Engineer: The target is a phasin domain-containing protein from Microvirga aerophila: MSPITKAREAVRQAGEQYGRRAAEIGSSLSEATVPQDTNHAHIRVVLQHIDKQAEKLIGKGMAAELVQLWTAAATQAATERMHELFPLIKASKRSVN

The starting design is an 84-residue minibinder: NNLVLSKEAFRAIVDFIVKHMPPKEARKMMSRLFNFLLDLQDKIFEREEDEGDDDADEAYDEVWEQLEEAHEKFKKFLKKVKKQ

Here is the predicted structure of the unmutated complex.
């Protein structure tokens, strides 16, 4: 594996870890009683935060290609984590009747 | 203007909830606090987009720090309640 490929993988992993933690902070109440429209607000705030962090990385001089890689990894990890914390209702017993 | 809680007010509210409220009421109050902070974060983000205001950027960072601190303190609280 080339040094460039190793550096890109490190950036991807850093983004992944950041996005997962942001999702946990934005969803700190992992109770089943949280309304579903509240879940959409949590997703929006978490993704907004990731974008704000990406802007800071650009301002610090991080190469745009790496910021894009970081952001994609963070966004994917945050989305996946939020789905784990707030699973969608997909097989509801309400359709029985 | 943003209605960001001062650091002192925020910590007093969180400390009261986790130290002095019964666990059931503490969960309800922390839920309300967290929803308040999330709504505030969203409003500050909208203002920053419209105005490009340096004060809004600082307020945004402060509210996220409050979200993070509330998250950590509530996790510790739940851990203690679980042990009791």
């Amino acid at each position: 594996m080339s040094p460039i490929t190793k550096a890109r993988e490190a950036v991807r992993q850093a983004g992944e870890q950041y996005g997962r933690r942001a999702a946990e902070i934005g969803s700190s109440l992992s109770e089943a009683t949280v309304p579903q429209d509240t879940n959409h607000a949590h997703i929006r705030v978490v993704l907004q935060h990731i974008d704000k962090q990406a802007e800071k990385l650009i301002g610090k001089g991080m190469a745009a290609e790496l910021v894009q890689l970081w952001t994609a990894a963070a966004t994917q990890a945050a989305t996946e984590r939020m789905h784990e914390l707030f699973p969608l209702i997909k097989a509801s017993k309400r359709s029985v009747n | 203007n943003n209605l960001v809680l001062s650091k002192e007010a925020f910590r007093a509210i969180v400390d009261f909830i986790v130290k002095h409220m019964p666990p059931k009421e503490a969960r309800k109050m922390m839920s309300r606090l967290f929803n308040f902070l999330l709504d505030l974060q969203d409003k500050i983000f909208e203002r920053e987009e419209d105005e490009g205001d340096d004060d809004a950027d600082e307020a945004y960072d402060e509210v996220w720090e409050q979200l993070e601190e509330a998250h950590e303190k509530f996790k510790k609280f739940l851990k203690k309640v679980k042990k009791q």

Where do they meet?

Analyst: Binder helices 2 and 3 cover the target's helical stretches R21 to S27 and H42 to K56, plus loop residues S28, L29 and E31. Binder F34, L38 and W64 provide nonpolar contact, while acidic side chains pair with target R21, R44, K52 and K56. Every structure and effect here comes from a prediction of the interface, not from measurement.

Engineer: What happens with M30F and N35A?

Analyst: That variant is expected to be a weaker binder, so the starting design remains the current lead. Position 30 makes no lasting contact either way. N35 grazes target T38, whereas alanine rests against target L29, and binder F74 gains target E31 and A32. These contacts don't explain the decline.

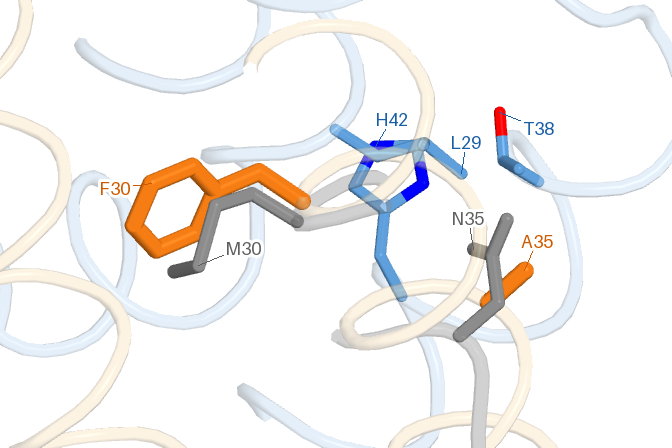
N35A and M30F near target L29, T38 and H42, with old side chains gray, new ones orange and target residues blue. Here and below, any dashes link polar atoms that lie close in one sampled model; only those that persist from model to model count as bonds in the text.

Engineer: And R27Y with E72D?

Analyst: Predicted binding is about the same, and neither is kept. Tyrosine lies against target L29 and E31, where arginine only brushes E31, without evident benefit. The shorter D72 preserves the salt bridge to target R21.

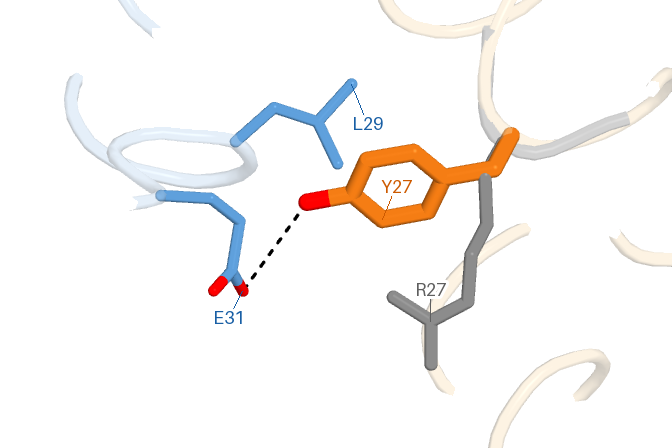
R27Y beside target L29 and E31.

Engineer: How about M29Q, E48I, A70L and E72D?

Analyst: This is expected to be a stronger binder and becomes the current lead. L70 reaches target L29, which alanine does not, and D72 still pairs with target R21. I48 gives up a salt bridge and only skims target K52, binder F34 loses target S28, and position 29 stays off the interface. Covering the loop's leucine may help, but no substitution is isolated.

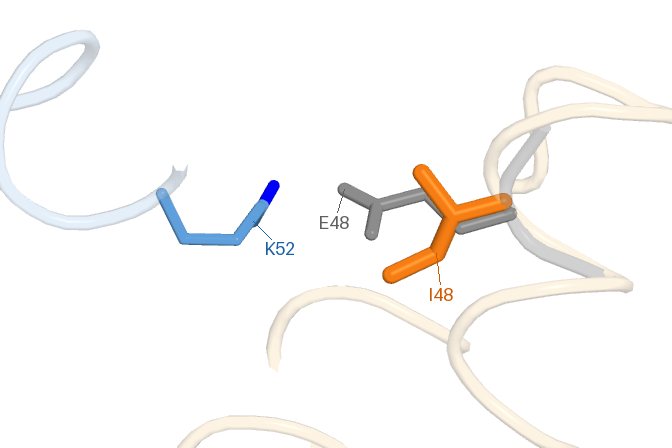
E48I near target K52, with the old binder laid onto the new pose.

Engineer: What do F45Y and E68Y do?

Analyst: They give what is expected to be a much weaker binder, with no reliable placement on the target. In the current lead, F45 lies against target Q48 and K52, while E68 touches target I25 and forms a salt bridge with R21. Tyrosine adds a hydroxyl at one position and removes the charge at the other, and either could be responsible.

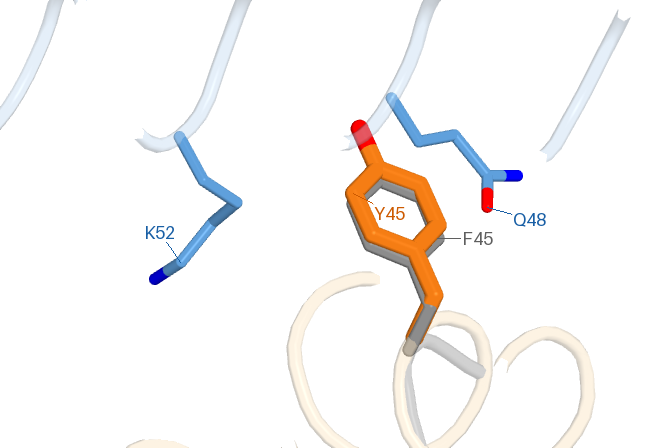
F45Y beside target Q48 and K52.

Engineer: Suppose we take Y60T and W64Y.

Analyst: Expect a far weaker binder, whose position is uncertain. Y60 normally hydrogen-bonds to the backbone of target H49 and leans on K52. W64 fits against target A22, I25 and H49, also hydrogen-bonding to H49. The smaller replacements probably cannot reproduce that reach and shape.

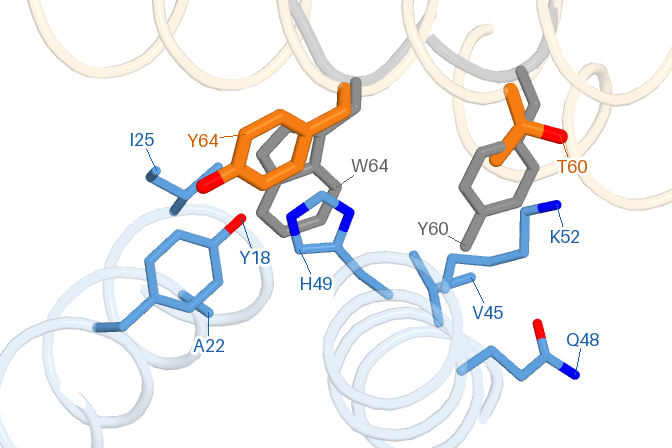
W64Y and Y60T near target A22, I25, H49 and K52, with the variant laid onto the earlier pose.

Engineer: What about Y60L with L67I?

Analyst: The prediction is a much weaker binder, without a dependable docked structure. Leucine lacks the hydroxyl that Y60 offers the backbone of target H49. L67 only grazes target I25 and V45, though isoleucine's branching could disturb the helix.

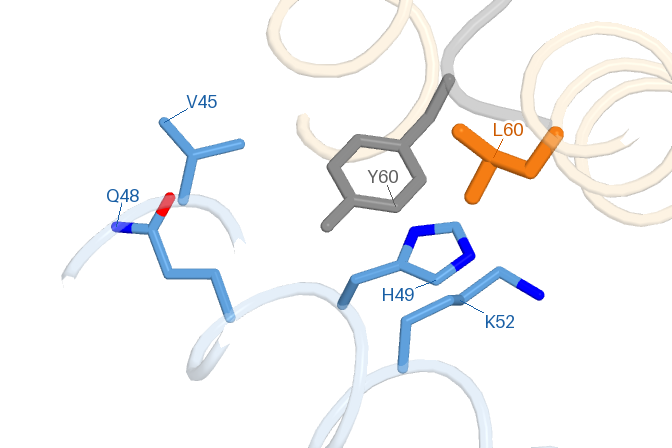
Y60L near target V45, Q48, H49 and K52.

Engineer: And Y60L with D61N?

Analyst: It too is expected to bind far more weakly, and its placement is unresolved. Besides removing the tyrosine, it neutralizes the aspartate that pairs with target K56, so two polar anchors are at stake.

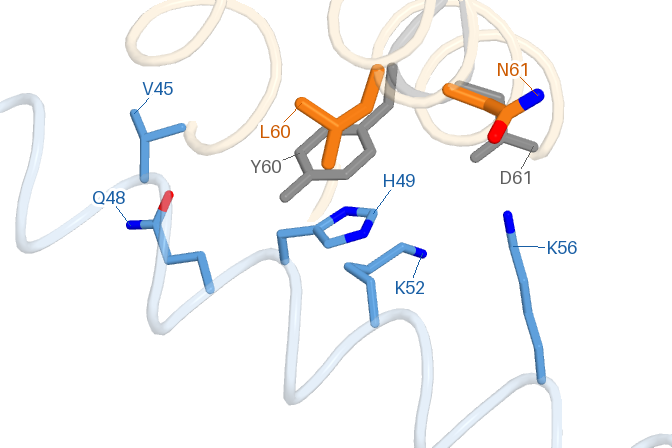
Y60L and D61N near target H49, K52 and K56, with the variant laid onto the earlier pose.

Engineer: How does Y60L fare with I48L?

Analyst: A much weaker binder is expected, though this one has interpretable contacts. L60 still touches target K52 but loses the hydrogen bond to H49. L48 and binder F45 drop their contacts with K52, while binder D61 gains a salt bridge to it. Y60L is never tested alone, but large losses with three different partners suggest that the tyrosine matters.

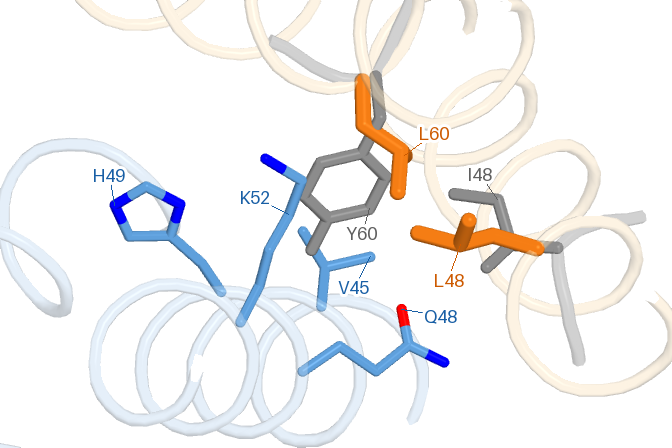
Y60L and I48L near target Q48, H49 and K52.

Engineer: What comes of F34L and I48V?

Analyst: The variant is expected to be a weaker binder, so the current lead stands. F34 contacts target G26 and L29, whereas leucine contacts S28 and L29. V48 skims target K52 as isoleucine does. Elsewhere, the binder loses F45's contact with target K52, L70's with target L29 and E68's salt bridge to target R21, which suggests a slightly shifted fit.

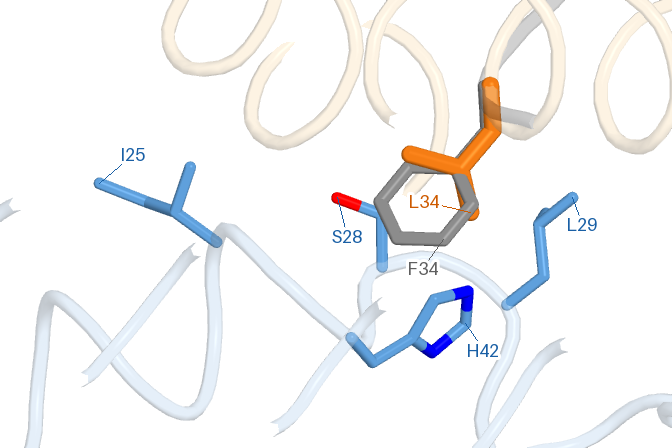
F34L near target S28, L29 and H42, with the old binder laid onto the new pose.

Engineer: What if we use F34H and L38I?

Analyst: That pair is expected to make a stronger binder, and it becomes the current lead. Histidine retains contact with target G26 and L29 and adds hydrogen bonds to the G26 backbone and target H42. I38 keeps target H42 and V45 and adds G26 and A41. Binder R27 now pairs with target E31, and binder N35 hydrogen-bonds to H42. A ring that can also hydrogen-bond plausibly suits the exposed backbone here, though the two substitutions cannot be separated.

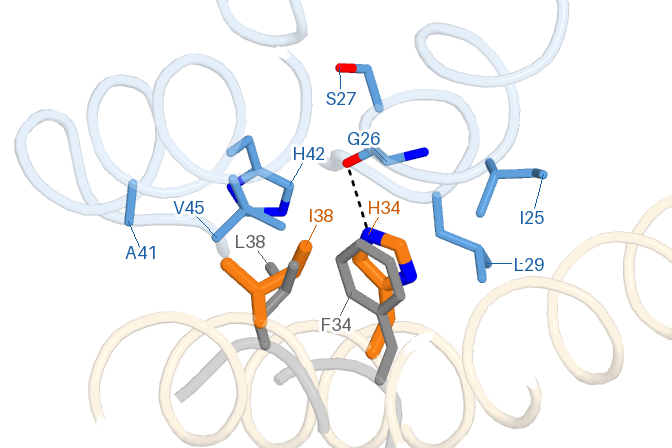
F34H and L38I among target G26, L29, A41, H42 and V45.

Engineer: Where do R27S and D42S leave us?

Analyst: Predicted binding is essentially unchanged, and they are not carried forward. The salt bridges from R27 to target E31 and from D42 to target R44 both disappear, leaving S42 lightly touching target V45. Those pairs seem dispensable, perhaps because water competes for the charges.

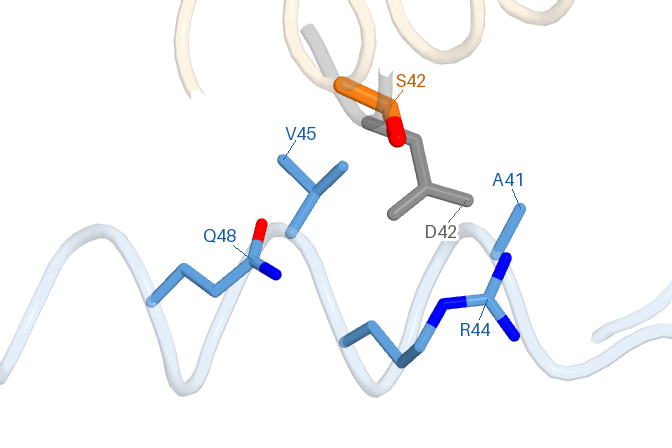
D42S near target A41, R44, V45 and Q48.

Engineer: Consider I38T, Y60N, E68W and D72N.

Analyst: Together they are expected to give a far weaker binder, with no trustworthy arrangement of the complex. Threonine offers less nonpolar surface to the patch around target V45, asparagine replaces the tyrosine that reaches target H49, and both acidic partners of target R21 vanish. Any of these could contribute.

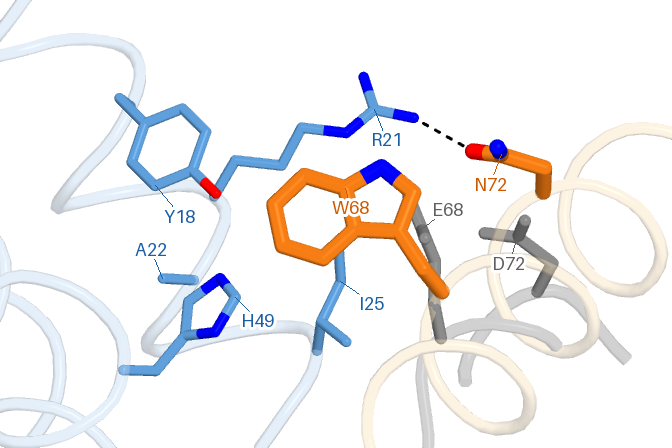
E68W and D72N near target R21, A22 and I25.

Engineer: And D39S with E68F?

Analyst: This is expected to be a much weaker binder. F68 still touches target I25 but cannot form a salt bridge with R21, and binder D72 loses its bridge to R21 too. Binder W64 gains target V45, apparently too little to compensate. Since D39 only brushes target A41, the unpaired arginine is the likelier cause.

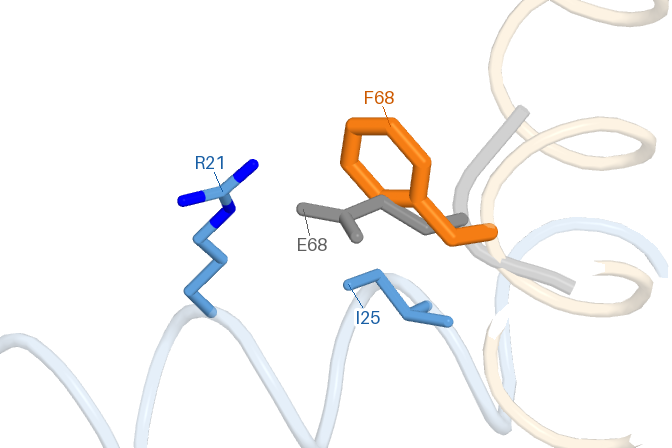
E68F beside target R21 and I25.

Engineer: What follows from M30L, H34Y, E68D and L70K?

Analyst: Much weaker binding is predicted, and the binder has no convincing placement. Tyrosine may be too large for the niche H34 occupies by target G26 and H42. D68 keeps the charge but shortens the reach toward target R21. Lysine puts a charge where L70 meets target L29, which M30 also grazes. The blame cannot be divided.

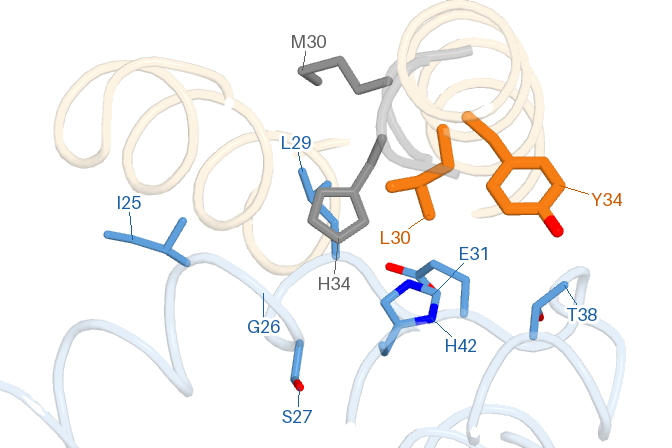
H34Y and M30L near target G26, L29 and H42, with the variant laid onto the earlier pose.

Engineer: How do I38M and K76A compare?

Analyst: The variant is expected to be a stronger binder and takes over as the current lead. M38 keeps target G26, H42 and V45 but lets go of A41. Binder D42 gains contact with V45, binder N35 loses its hydrogen bond to H42, and position 76 has no stable target contact. Flexible methionine may fit better, but the contacts don't clearly explain the gain.

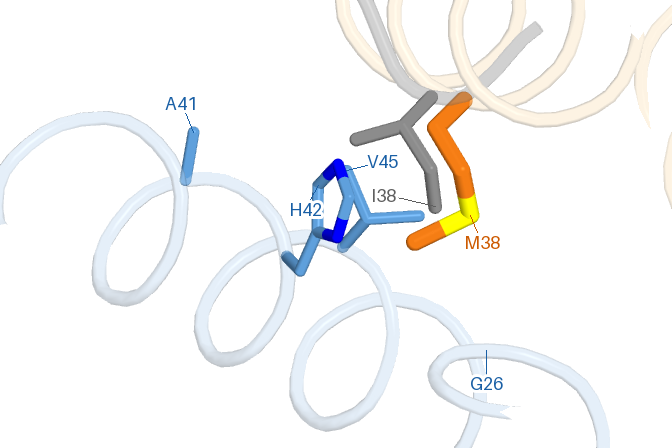
I38M among target G26, A41, H42 and V45.

Engineer: What about W64Y and H71E?

Analyst: A far weaker binder is expected, with no settled position. Tyrosine may not cover target A22, I25 and H49 as W64 does. H71 lies against target E24 and I25 and hydrogen-bonds to the E24 backbone and S28, so a glutamate there risks repulsion from E24.

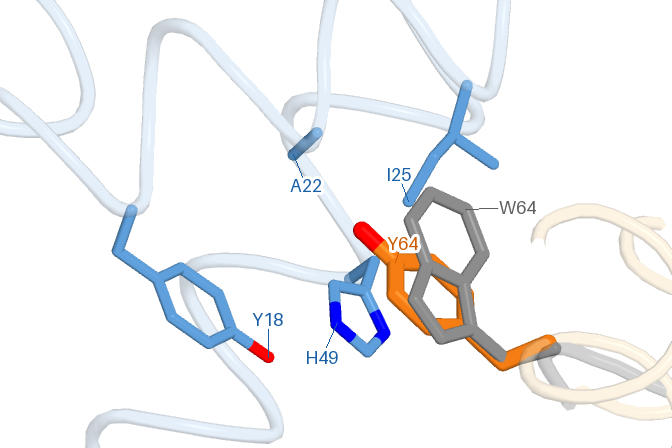
W64Y near target A22, I25 and H49, with the variant laid onto the earlier pose.

Engineer: And R27H, W64M, H71T and F74L?

Analyst: That combination is expected to be a much weaker binder and cannot be placed reliably. Methionine lacks tryptophan's ring and its hydrogen bond donor for target H49, and threonine is probably too short to replace H71 against target E24 and S28. F74's ring on target L29 also goes, as does R27's apparently dispensable bridge to target E31. No single cause can be assigned.

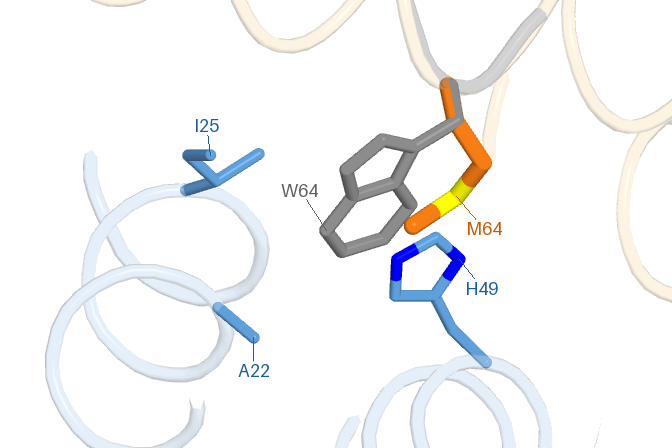
W64M near target A22, I25 and H49, with the variant laid onto the earlier pose.

Engineer: Which design comes out best overall?

Analyst: The one carrying M29Q, F34H, L38M, E48I, A70L, E72D and K76A relative to the start. It is expected to be a far stronger binder, and its modelled interface is confident: NNLVLSKEAFRAIVDFIVKHMPPKEARKQMSRLHNFLMDLQDKIFERIEDEGDDDADEAYDEVWEQLEELHDKFKAFLKKVKKQ

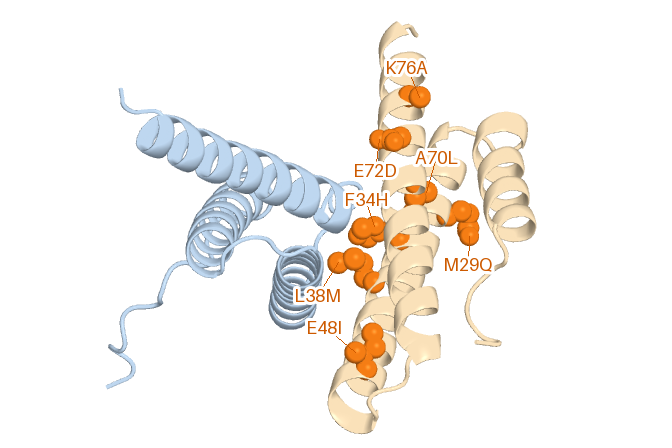
The whole final complex, with the target pale blue, the binder pale orange and side chains that differ from the start as orange spheres.

Engineer: So what does this target want?

Analyst: The predictions favor rings that both make close contact and hydrogen-bond: binder Y60 and W64 at target H49, H34 at target G26, and H71 at target E24 and S28. They favor nonpolar side chains around these, with M38 over target H42 and V45, F45 against target Q48 and K52, and L70 and F74 on target L29. Binder E68 and an acid at 72 suit target R21, and D57 and D61 complement target K52 and K56, while the salt bridges from binder positions 27, 42 and 48 appear optional.

Avoid shrinking Y60 or W64, replacing H71, or trading E68 for an aromatic residue. Every such variant is predicted to bind far more weakly, although each also carries other substitutions.